# A nanobody against a putative Se/S carrier protein-like domain

An aspartate in a loop, just ahead of a helix, was the landmark of this site on the target, a putative Se/S carrier protein-like domain-containing protein. The helix carried more acidic residues, while the neighbouring strands offered a nonpolar surface. The binder was a 119-residue nanobody. All the structures and binding effects described here came from computation rather than measurement.

Target sequence: MRKKERKIVITFRTTAEAIAMESQCQKEGIPGRLIPVPRQISSGCGLSWAMPADWEGDIGPWLEDRGLRWDKIGEYFI

Starting nanobody: QVQLVESGGGVVQPGRSLRLSCAASGFDLSVFITGWYRQAPGKQRELVAYIRGFGGKTRYADSVKGRFTISRDNSKNTMYLQMNSLKPEDTAVYYCARLRSSSGGLNYWGQGTQVTVSS

Predicted starting complex, target first:
């Protein structure tokens, strides 16, 4: 039983990018998890990172500082 | 490559308005922290306003609160600064910039656009 919520969803061009994101987030305790890409998003990779829309950090700078690559970022109700 | 291009500066009389534009390329404006800085002759560069990534929260320098409004059009990847009730002390070169964090620091900035407020 899952209640839909607003989430930040990050998509990737490759599985390696998705795994790198997950690995770094687990290392730093960043809330979120990998999920199948939601149907409303077009992506080259079938995995996406979903995290709370109210996360206090600045996701763009956070990604750049760690050399992580991504395809799309947006807010979605999922 | 990251590029920020300002436009909309000019010479205006006190009390008038101007709208500055910042066309961004090489990054998604909605994902990063972007804003406006200004530098008057003989003074240090100062923050005017910024808008955060997701959520879009804004911050303003006390000297411009209530007179200036920062906004963006994500479909055009363009940021704006609406400057109302302009004063001579607003005279400066205005830069759009991408901030390293909400606590300050700049990654990238444009060449600037001159705003002159004089009678």
């Amino acid at each position: 039983m899952r209640k839909k919520e607003r989430k930040i969803v990050i998509t990737f061009r490759t599985t390696a990018e998705a795994i790198a994101m997950e690995s770094q987030c687990q290392k730093e305790g960043i809330p979120g998890r990998l999920i199948p890409v939601p149907r409303q998003i077009s992506s080259g990779c079938g995995l996406s990172w979903a995290m709370p829309a109210d996360w206090e950090g600045d996701i763009g700078p956070w990604l750049e500082d760690r050399g992580l690559r991504w395809d799309k970022i947006g807010e979605y109700f999922i | 490559q990251v590029q920020l291009v300002e436009s909309g500066g000019g010479v205006v009389q006190p009390g008038r308005s101007l709208r500055l534009s910042c066309a961004a390329s090489g990054f998604d404006l909605s994902v990063f922290i972007t804003g406006w800085y200004r530098q008057a002759p003989g003074k240090q560069r100062e923050l005017v306003a910024y808008i955060r990534g997701f959520g879009g929260k804004t911050r303003y320098a006390d000297s411009v609160k209530g007179r200036f409004t920062i906004s963006r059009d994500n479909s055009k990847n363009t940021m704006y600064l609406q400057m109302n009730s302009l004063k001579p002390e607003d005279t400066a070169v205005y830069y759009c910039a991408r901030l390293r964090s909400s606590s300050g620091g700049l990654n990238y900035w444009g060449q600037g656009t001159q705003v002159t407020v004089s009678s």

Numbering runs sequentially along each chain and follows no antibody scheme. In the starting model that aspartate, target D58, lay against binder I33 in CDR1 and formed a salt bridge with binder R52 in CDR2. Binder F32 and R98 engaged the helix, and binder V31 and F54 met the strands around target I73. Each mutant was compared with the baseline, meaning the best design up to that point.

## CDR1 and the start of the helix

Our model suggested that V31L severely hindered recognition of the target. The binder's valine had rested against target I73, and with leucine in its place no reliable complex emerged. Leucine reaches farther and branches one carbon later, so it may have fitted poorly, although without a trustworthy pose that remained a guess. Valine stayed.

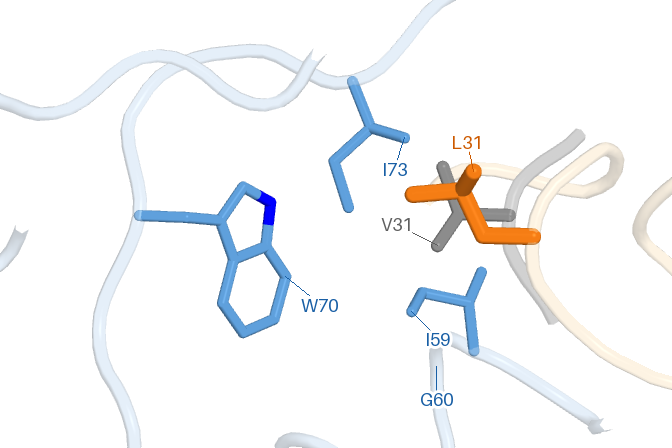
V31L beside target I59, G60, W70 and I73, with the old side chain in gray, the new one in orange and target residues in blue. These views use one predicted model apiece and draw its polar contacts as dashes; a bond that most other predictions lack is treated as absent in the text.

I33A was predicted to weaken binding greatly. Binder I33 had leaned on target D58, and the alanine mutant could not be placed with any certainty. Even a charged residue offers surface to pack against, and a lone methyl group was probably too short to reach it. Isoleucine was kept.

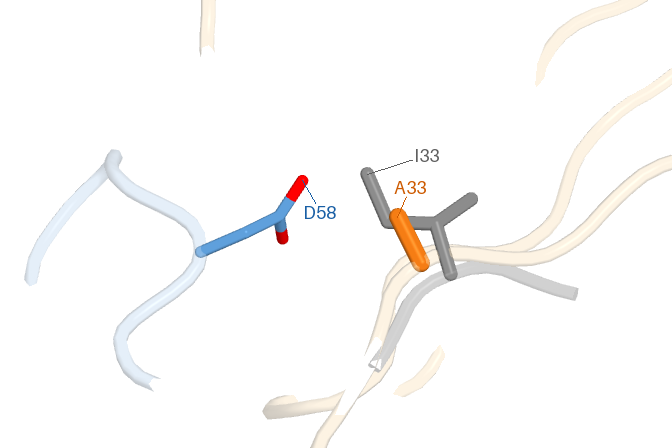
The binder's I33A substitution next to target D58.

F32V was best thought of as a major downgrade to predicted binding. The binder's phenylalanine had spread across target G60, P61, E64 and W70, whereas the valine mutant had no dependable pose. Glycine and proline can make a shallow helix face that suits a flat ring, and valine presumably could not cover it. The starting design remained the baseline.

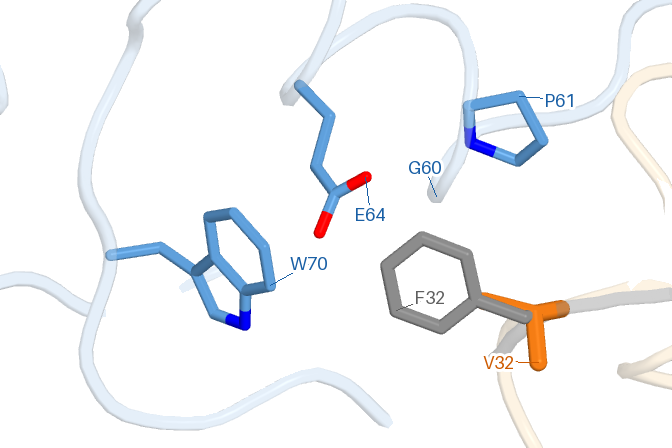
F32V laid onto the earlier design's pose, with target G60, P61, E64 and W70.

## CDR2 and CDR1 beside the strands

When G55R was introduced, the computed verdict was improvement. Binder G55 had made no persistent contact. The arginine came close to target R6, a like charge, and binder R52 lost its hydrogen bond to the backbone of target E56. Neither change looked favorable, so these contacts did not explain the gain. G55R was carried forward.

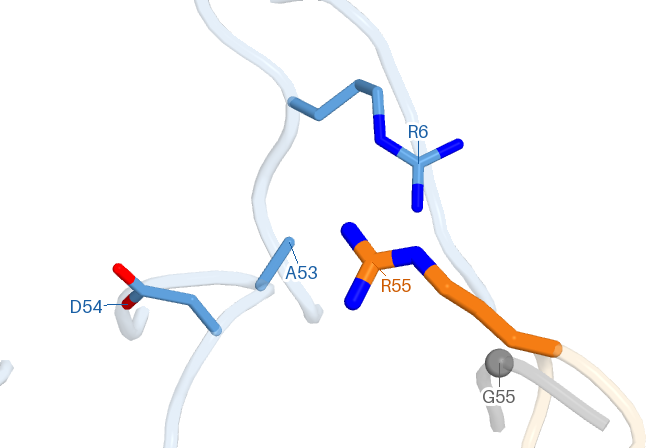
G55R on the binder, with target R6, A53 and D54.

With V31L, now on the G55R background, the modelled binder gripped the target less well. Valine in this baseline touched target I73 and shared a main-chain hydrogen bond with target G60. Leucine preserved both and also reached target I59 and W70, but binder F32 lost its own contact with W70. The longer side chain seemed to gain surface at its neighbour's expense, and valine was again retained.

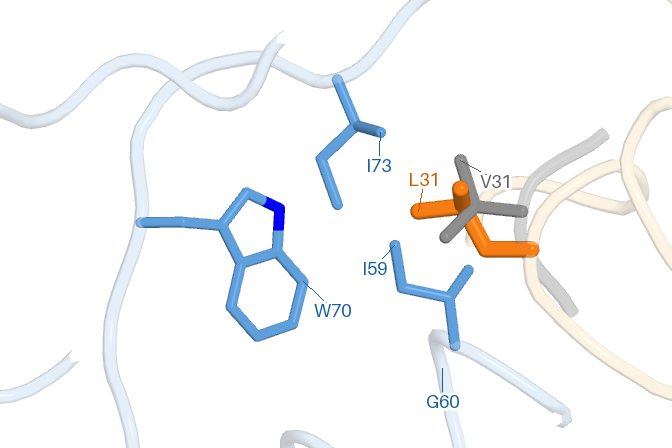
V31L on the G55R background, among target I59, G60, W70 and I73.

## CDR3 along the acidic helix

According to the structural model, L106K increased binding to the target. Binder L106 had no lasting contact, and the lysine only grazed target E64. Elsewhere, binder V31 settled against target G60, binder R55 hydrogen-bonded to the backbone of target A53, and binder S101 hydrogen-bonded to target D58, while binder F32 left target W70. A positive charge near an acidic helix plausibly helped, though the benefit could also have come through those adjustments. The baseline became G55R/L106K.

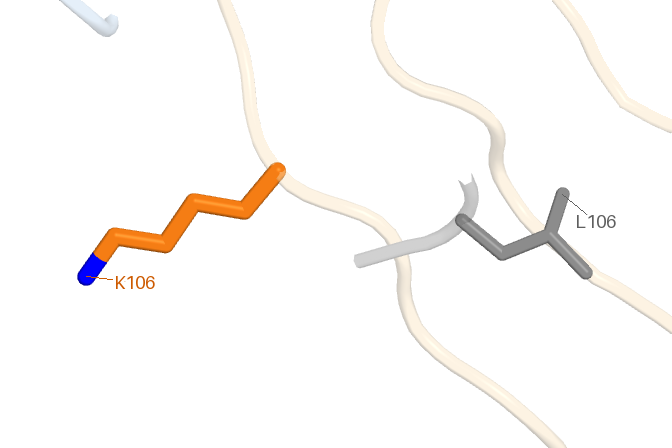
L106K with the old binder laid onto the new pose and no target residue near enough to draw.

Our model indicated that G105D strongly hindered recognition. The backbone of binder G105 had hydrogen-bonded to target D65, but the aspartate found no stable partner. Binder S103 also lost its packing against target D58 and its hydrogen bond to that residue's backbone, and a new salt bridge from binder R100 to target D65 did not compensate. Charge repulsion may have contributed, but the loop could simply have needed glycine's backbone freedom. The substitution was dropped.

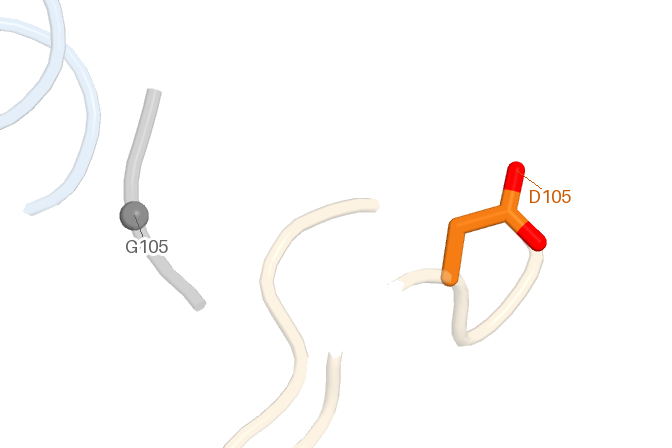
G105D with the old binder superimposed on the new pose and no target residue within drawing range.

G104S sharply weakened predicted binding. Binder G104 had brushed target P61 and D65, and serine kept only the light touch on D65. The larger changes were next door: binder S101 gained contact with target P61 but lost its hydrogen bond to target D58, and binder S103 let go of D58 as well. Even a small side chain here appeared to reshape CDR3, so glycine stayed.

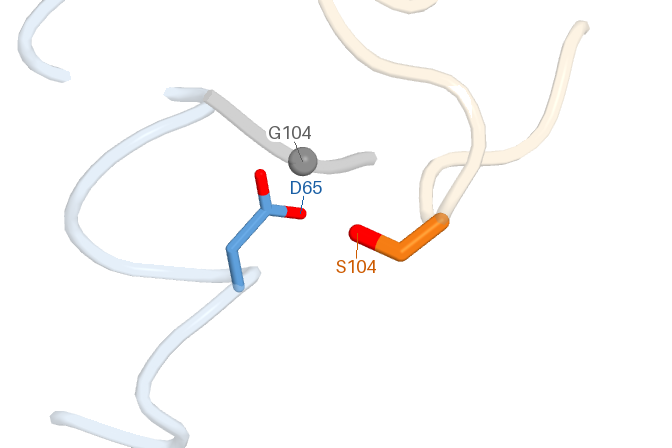
G104S near target D65, with the old binder laid onto the new pose.

## Around target D58, G60 and E64

R52K amounted to a roughly neutral substitution in the predictions. Lysine kept the salt bridge that the binder's arginine had made with target D58, suggesting that charge mattered more here than the shape of the group carrying it. Binder S103 picked up packing with target W62 and a backbone hydrogen bond to target R66, while the bonds from binder R55 to target A53 and from binder G105 to target D65 disappeared. The baseline kept its arginine.

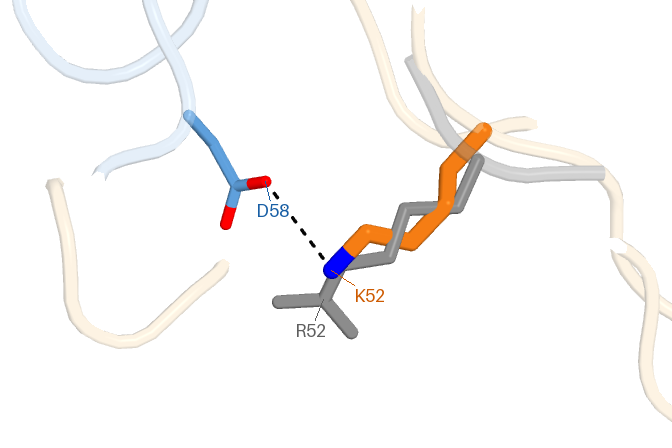
The binder's R52K substitution opposite target D58.

Once V31M was introduced, the predicted verdict was severe impairment. Methionine retained the main-chain hydrogen bond to target G60 and the contacts with G60 and I73, but lost valine's contact with target I59. The binder shifted on the target, and its R55 no longer lay near target R6. Taken with the leucine mutants, this implied that position 31 suited a compact, beta-branched residue and had little room for a longer one. Valine remained.

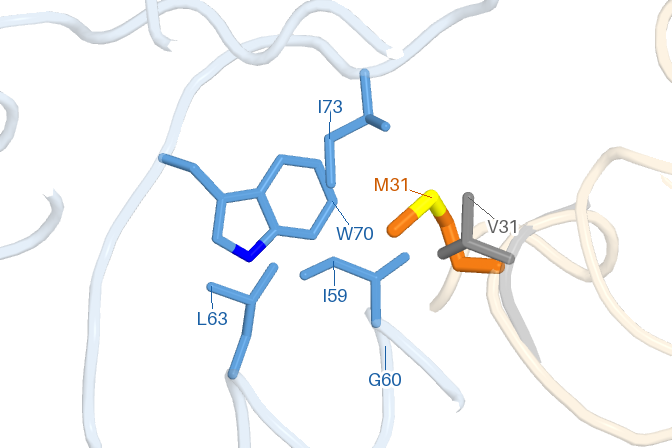
V31M with target I59, G60, L63, W70 and I73.

With F32H, the binder was expected to grip the target far less well. Phenylalanine in this baseline lay on target G60 and P61, whereas histidine lay on P61 and E64 and hydrogen-bonded to the glutamate. Meanwhile binder V31 lost its main-chain bond to target G60, and binder S101 and S103 lost their hydrogen bonds to target D58. The polar ring apparently won a local interaction at the cost of the wider fit, and it was not adopted.

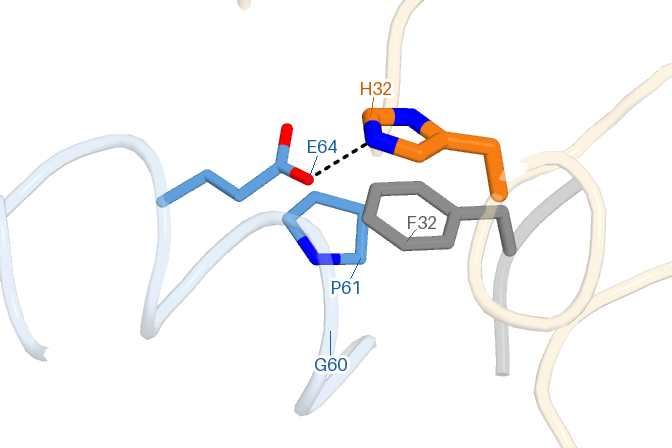
F32H against target G60, P61 and E64.

In the structural model, R98P greatly decreased binding. Binder R98 had formed a salt bridge with target E64, and the proline mutant gave no convincing bound arrangement. Proline both removed the charge and constrained the backbone at the base of CDR3, so either effect could have been responsible. Arginine was kept.

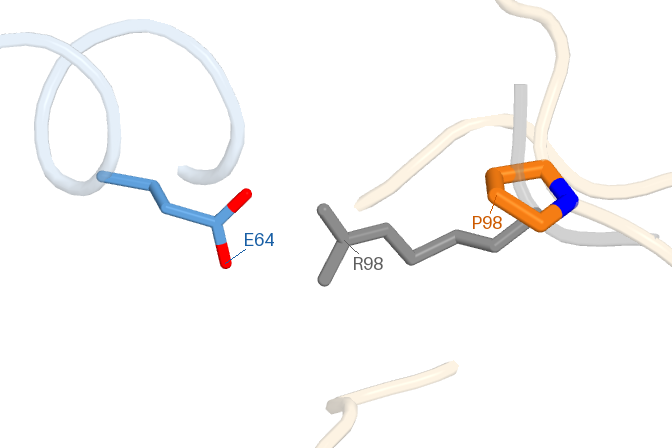
R98P laid onto the earlier design's pose, beside target E64.

## The strand surface and the D58 loop

Our model suggested that F54L enhanced recognition of the target. The binder's phenylalanine had contacted target I8, I73, G74 and E75. Leucine held on to I8, I73 and G74 and gave up E75. A smaller aliphatic group may have nestled more comfortably against the isoleucines while staying clear of the charged glutamate. The baseline became F54L/G55R/L106K.

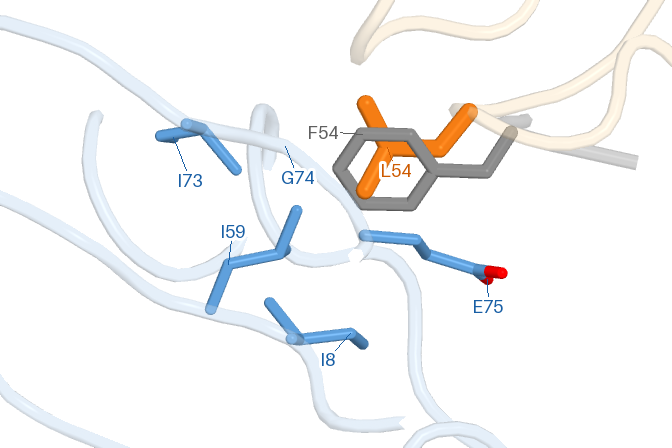
F54L with target I8, I59, I73, G74 and E75.

S101Y was computed to weaken binding substantially. Binder S101 had both touched target D58 and hydrogen-bonded to it. Tyrosine lay against target D58 and P61 without that bond, and binder S103 lost its packing and hydrogen bond at D58 too. Tyrosine also has a hydroxyl, but carries it at the far end of a ring that probably held the loop away. Serine stayed.

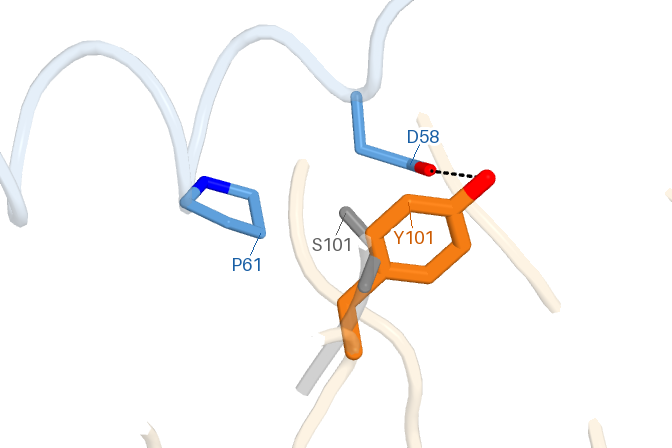
S101Y beside target D58 and P61.

G105R could be read as a steep downgrade to modelled binding. Binder G105 had skimmed target P61, E64 and D65, yet arginine made no sustained contact despite the acidic residues nearby. Binder S103 again came away from target D58. Since aspartate and arginine had both caused that loss, the likelier explanation was a need for glycine's small size or flexibility, whatever the charge of its replacement. The baseline was unchanged.

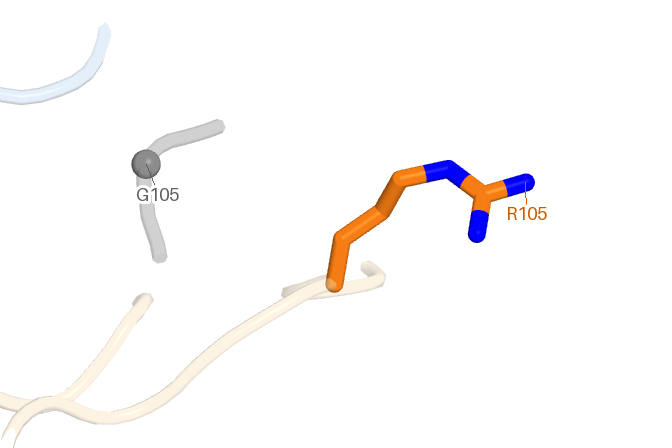
G105R with the old binder laid onto the new pose and no target residue close enough to show.

When L54I was introduced, the verdict for predicted binding was essentially no change. The binder's isoleucine still met target I8 and I73, though it lacked leucine's contact with target G74. The position seemed to accept either branching pattern as long as the target's isoleucines were covered. Leucine was retained.

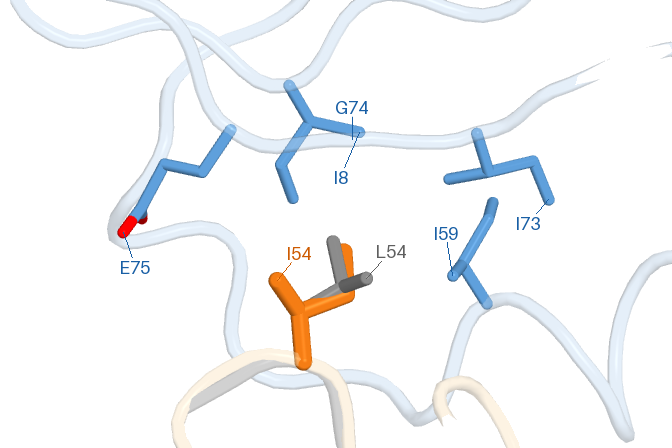
L54I among target I8, I59, I73, G74 and E75.

With S101W, the modelled binder held the target much more weakly. Like tyrosine, tryptophan rested on target D58 and P61, gave up the serine's hydrogen bond, and cost binder S103 its hold on D58. The matching pattern suggested that CDR3 could not accommodate a bulky ring here and still lie close to the aspartate. Serine again remained.

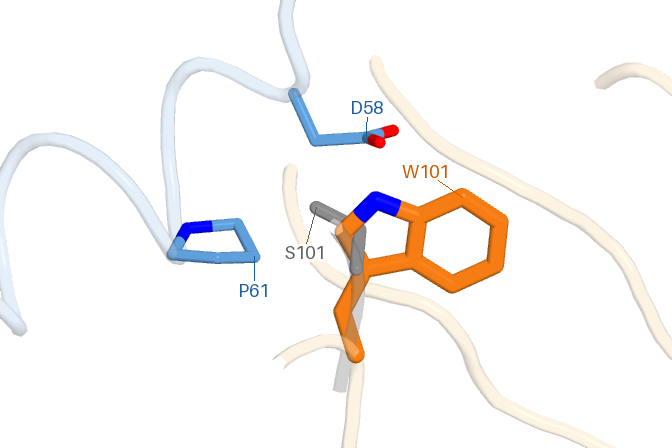
S101W next to target D58 and P61.

According to the structural model, S103T left binding largely unaffected. The binder's serine had contacted target D58 and W62, hydrogen-bonded to the D58 backbone, and used its own backbone to bond to target R66. Threonine packed against target G57 instead and kept only the bond to the D58 backbone. That bond had vanished in several poorly ranked mutants, so it, or the loop shape supporting it, seemed the important feature. The baseline kept serine.

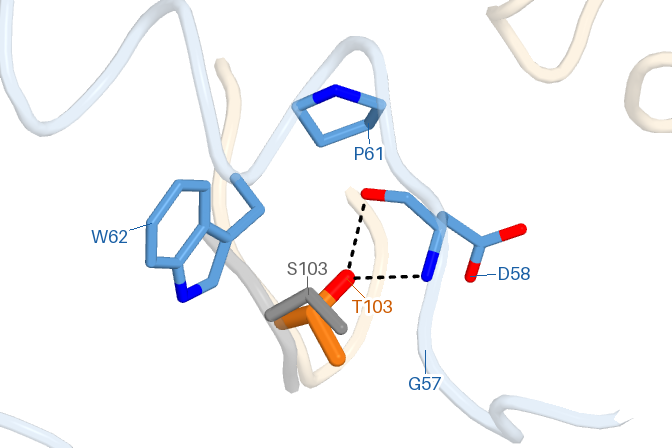
S103T with target G57, D58, P61 and W62.

Our model indicated that L54Q badly hindered recognition. Binder L54 had covered target I8, I73 and G74, and the glutamine mutant could not be positioned reliably. Glutamine is close to leucine in size, but its amide needs hydrogen-bond partners that isoleucine side chains cannot supply. Phenylalanine, leucine and isoleucine had all supported a bound pose, which pointed to polarity as the problem. Leucine stayed.

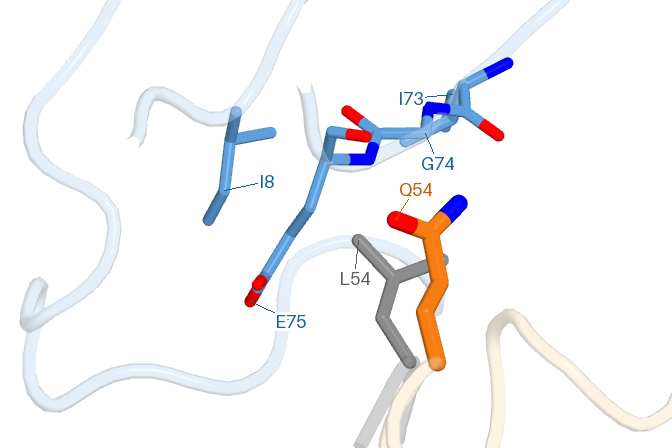
L54Q laid onto the earlier design's pose, with target I8, I73, G74 and E75.

## The interface as a whole

The best design of the series was F54L/G55R/L106K. It ranked far above the start in predicted binding, and its interface was modelled with confidence.

Final nanobody: QVQLVESGGGVVQPGRSLRLSCAASGFDLSVFITGWYRQAPGKQRELVAYIRGLRGKTRYADSVKGRFTISRDNSKNTMYLQMNSLKPEDTAVYYCARLRSSSGGKNYWGQGTQVTVSS

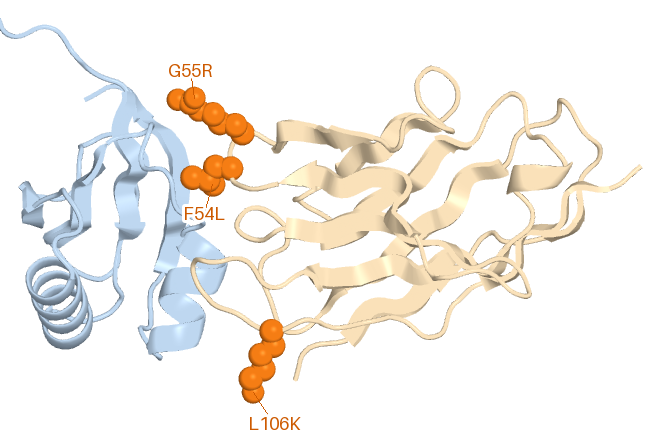
The whole final complex, with the target in pale blue, the binder in pale orange and the side chains that differ from the start as orange spheres.

On the strand side, the predictions favored a medium-sized aliphatic residue, leucine or isoleucine, at binder position 54 against target I8 and I73. They preferred arginine to glycine at binder position 55, which in the final model formed a salt bridge with target E75 that may have offset its closeness to target R6. In CDR1 they favored a compact valine at 31, with its backbone bonded to target G60, a phenylalanine at 32 across the helix, and an isoleucine at 33 against target D58.

The acidic residues were best matched by positive charge: arginine or lysine at binder position 52 for target D58, arginine at binder position 98 for target E64, and lysine nearby at binder position 106. In CDR3 the models favored small hydroxyl side chains facing target D58, serine at 101 and serine or threonine at 103, followed by glycines at 104 and 105.

The binder changes to avoid, as far as the predictions went, were longer side chains at 31, smaller or polar ones at 32, truncation at 33, a polar amide at 54, proline at 98, large rings at 101, and replacement of either glycine at 104 or 105. Above all, the predictions favored keeping CDR3 hydrogen-bonded to target D58 over gaining new contacts at its expense.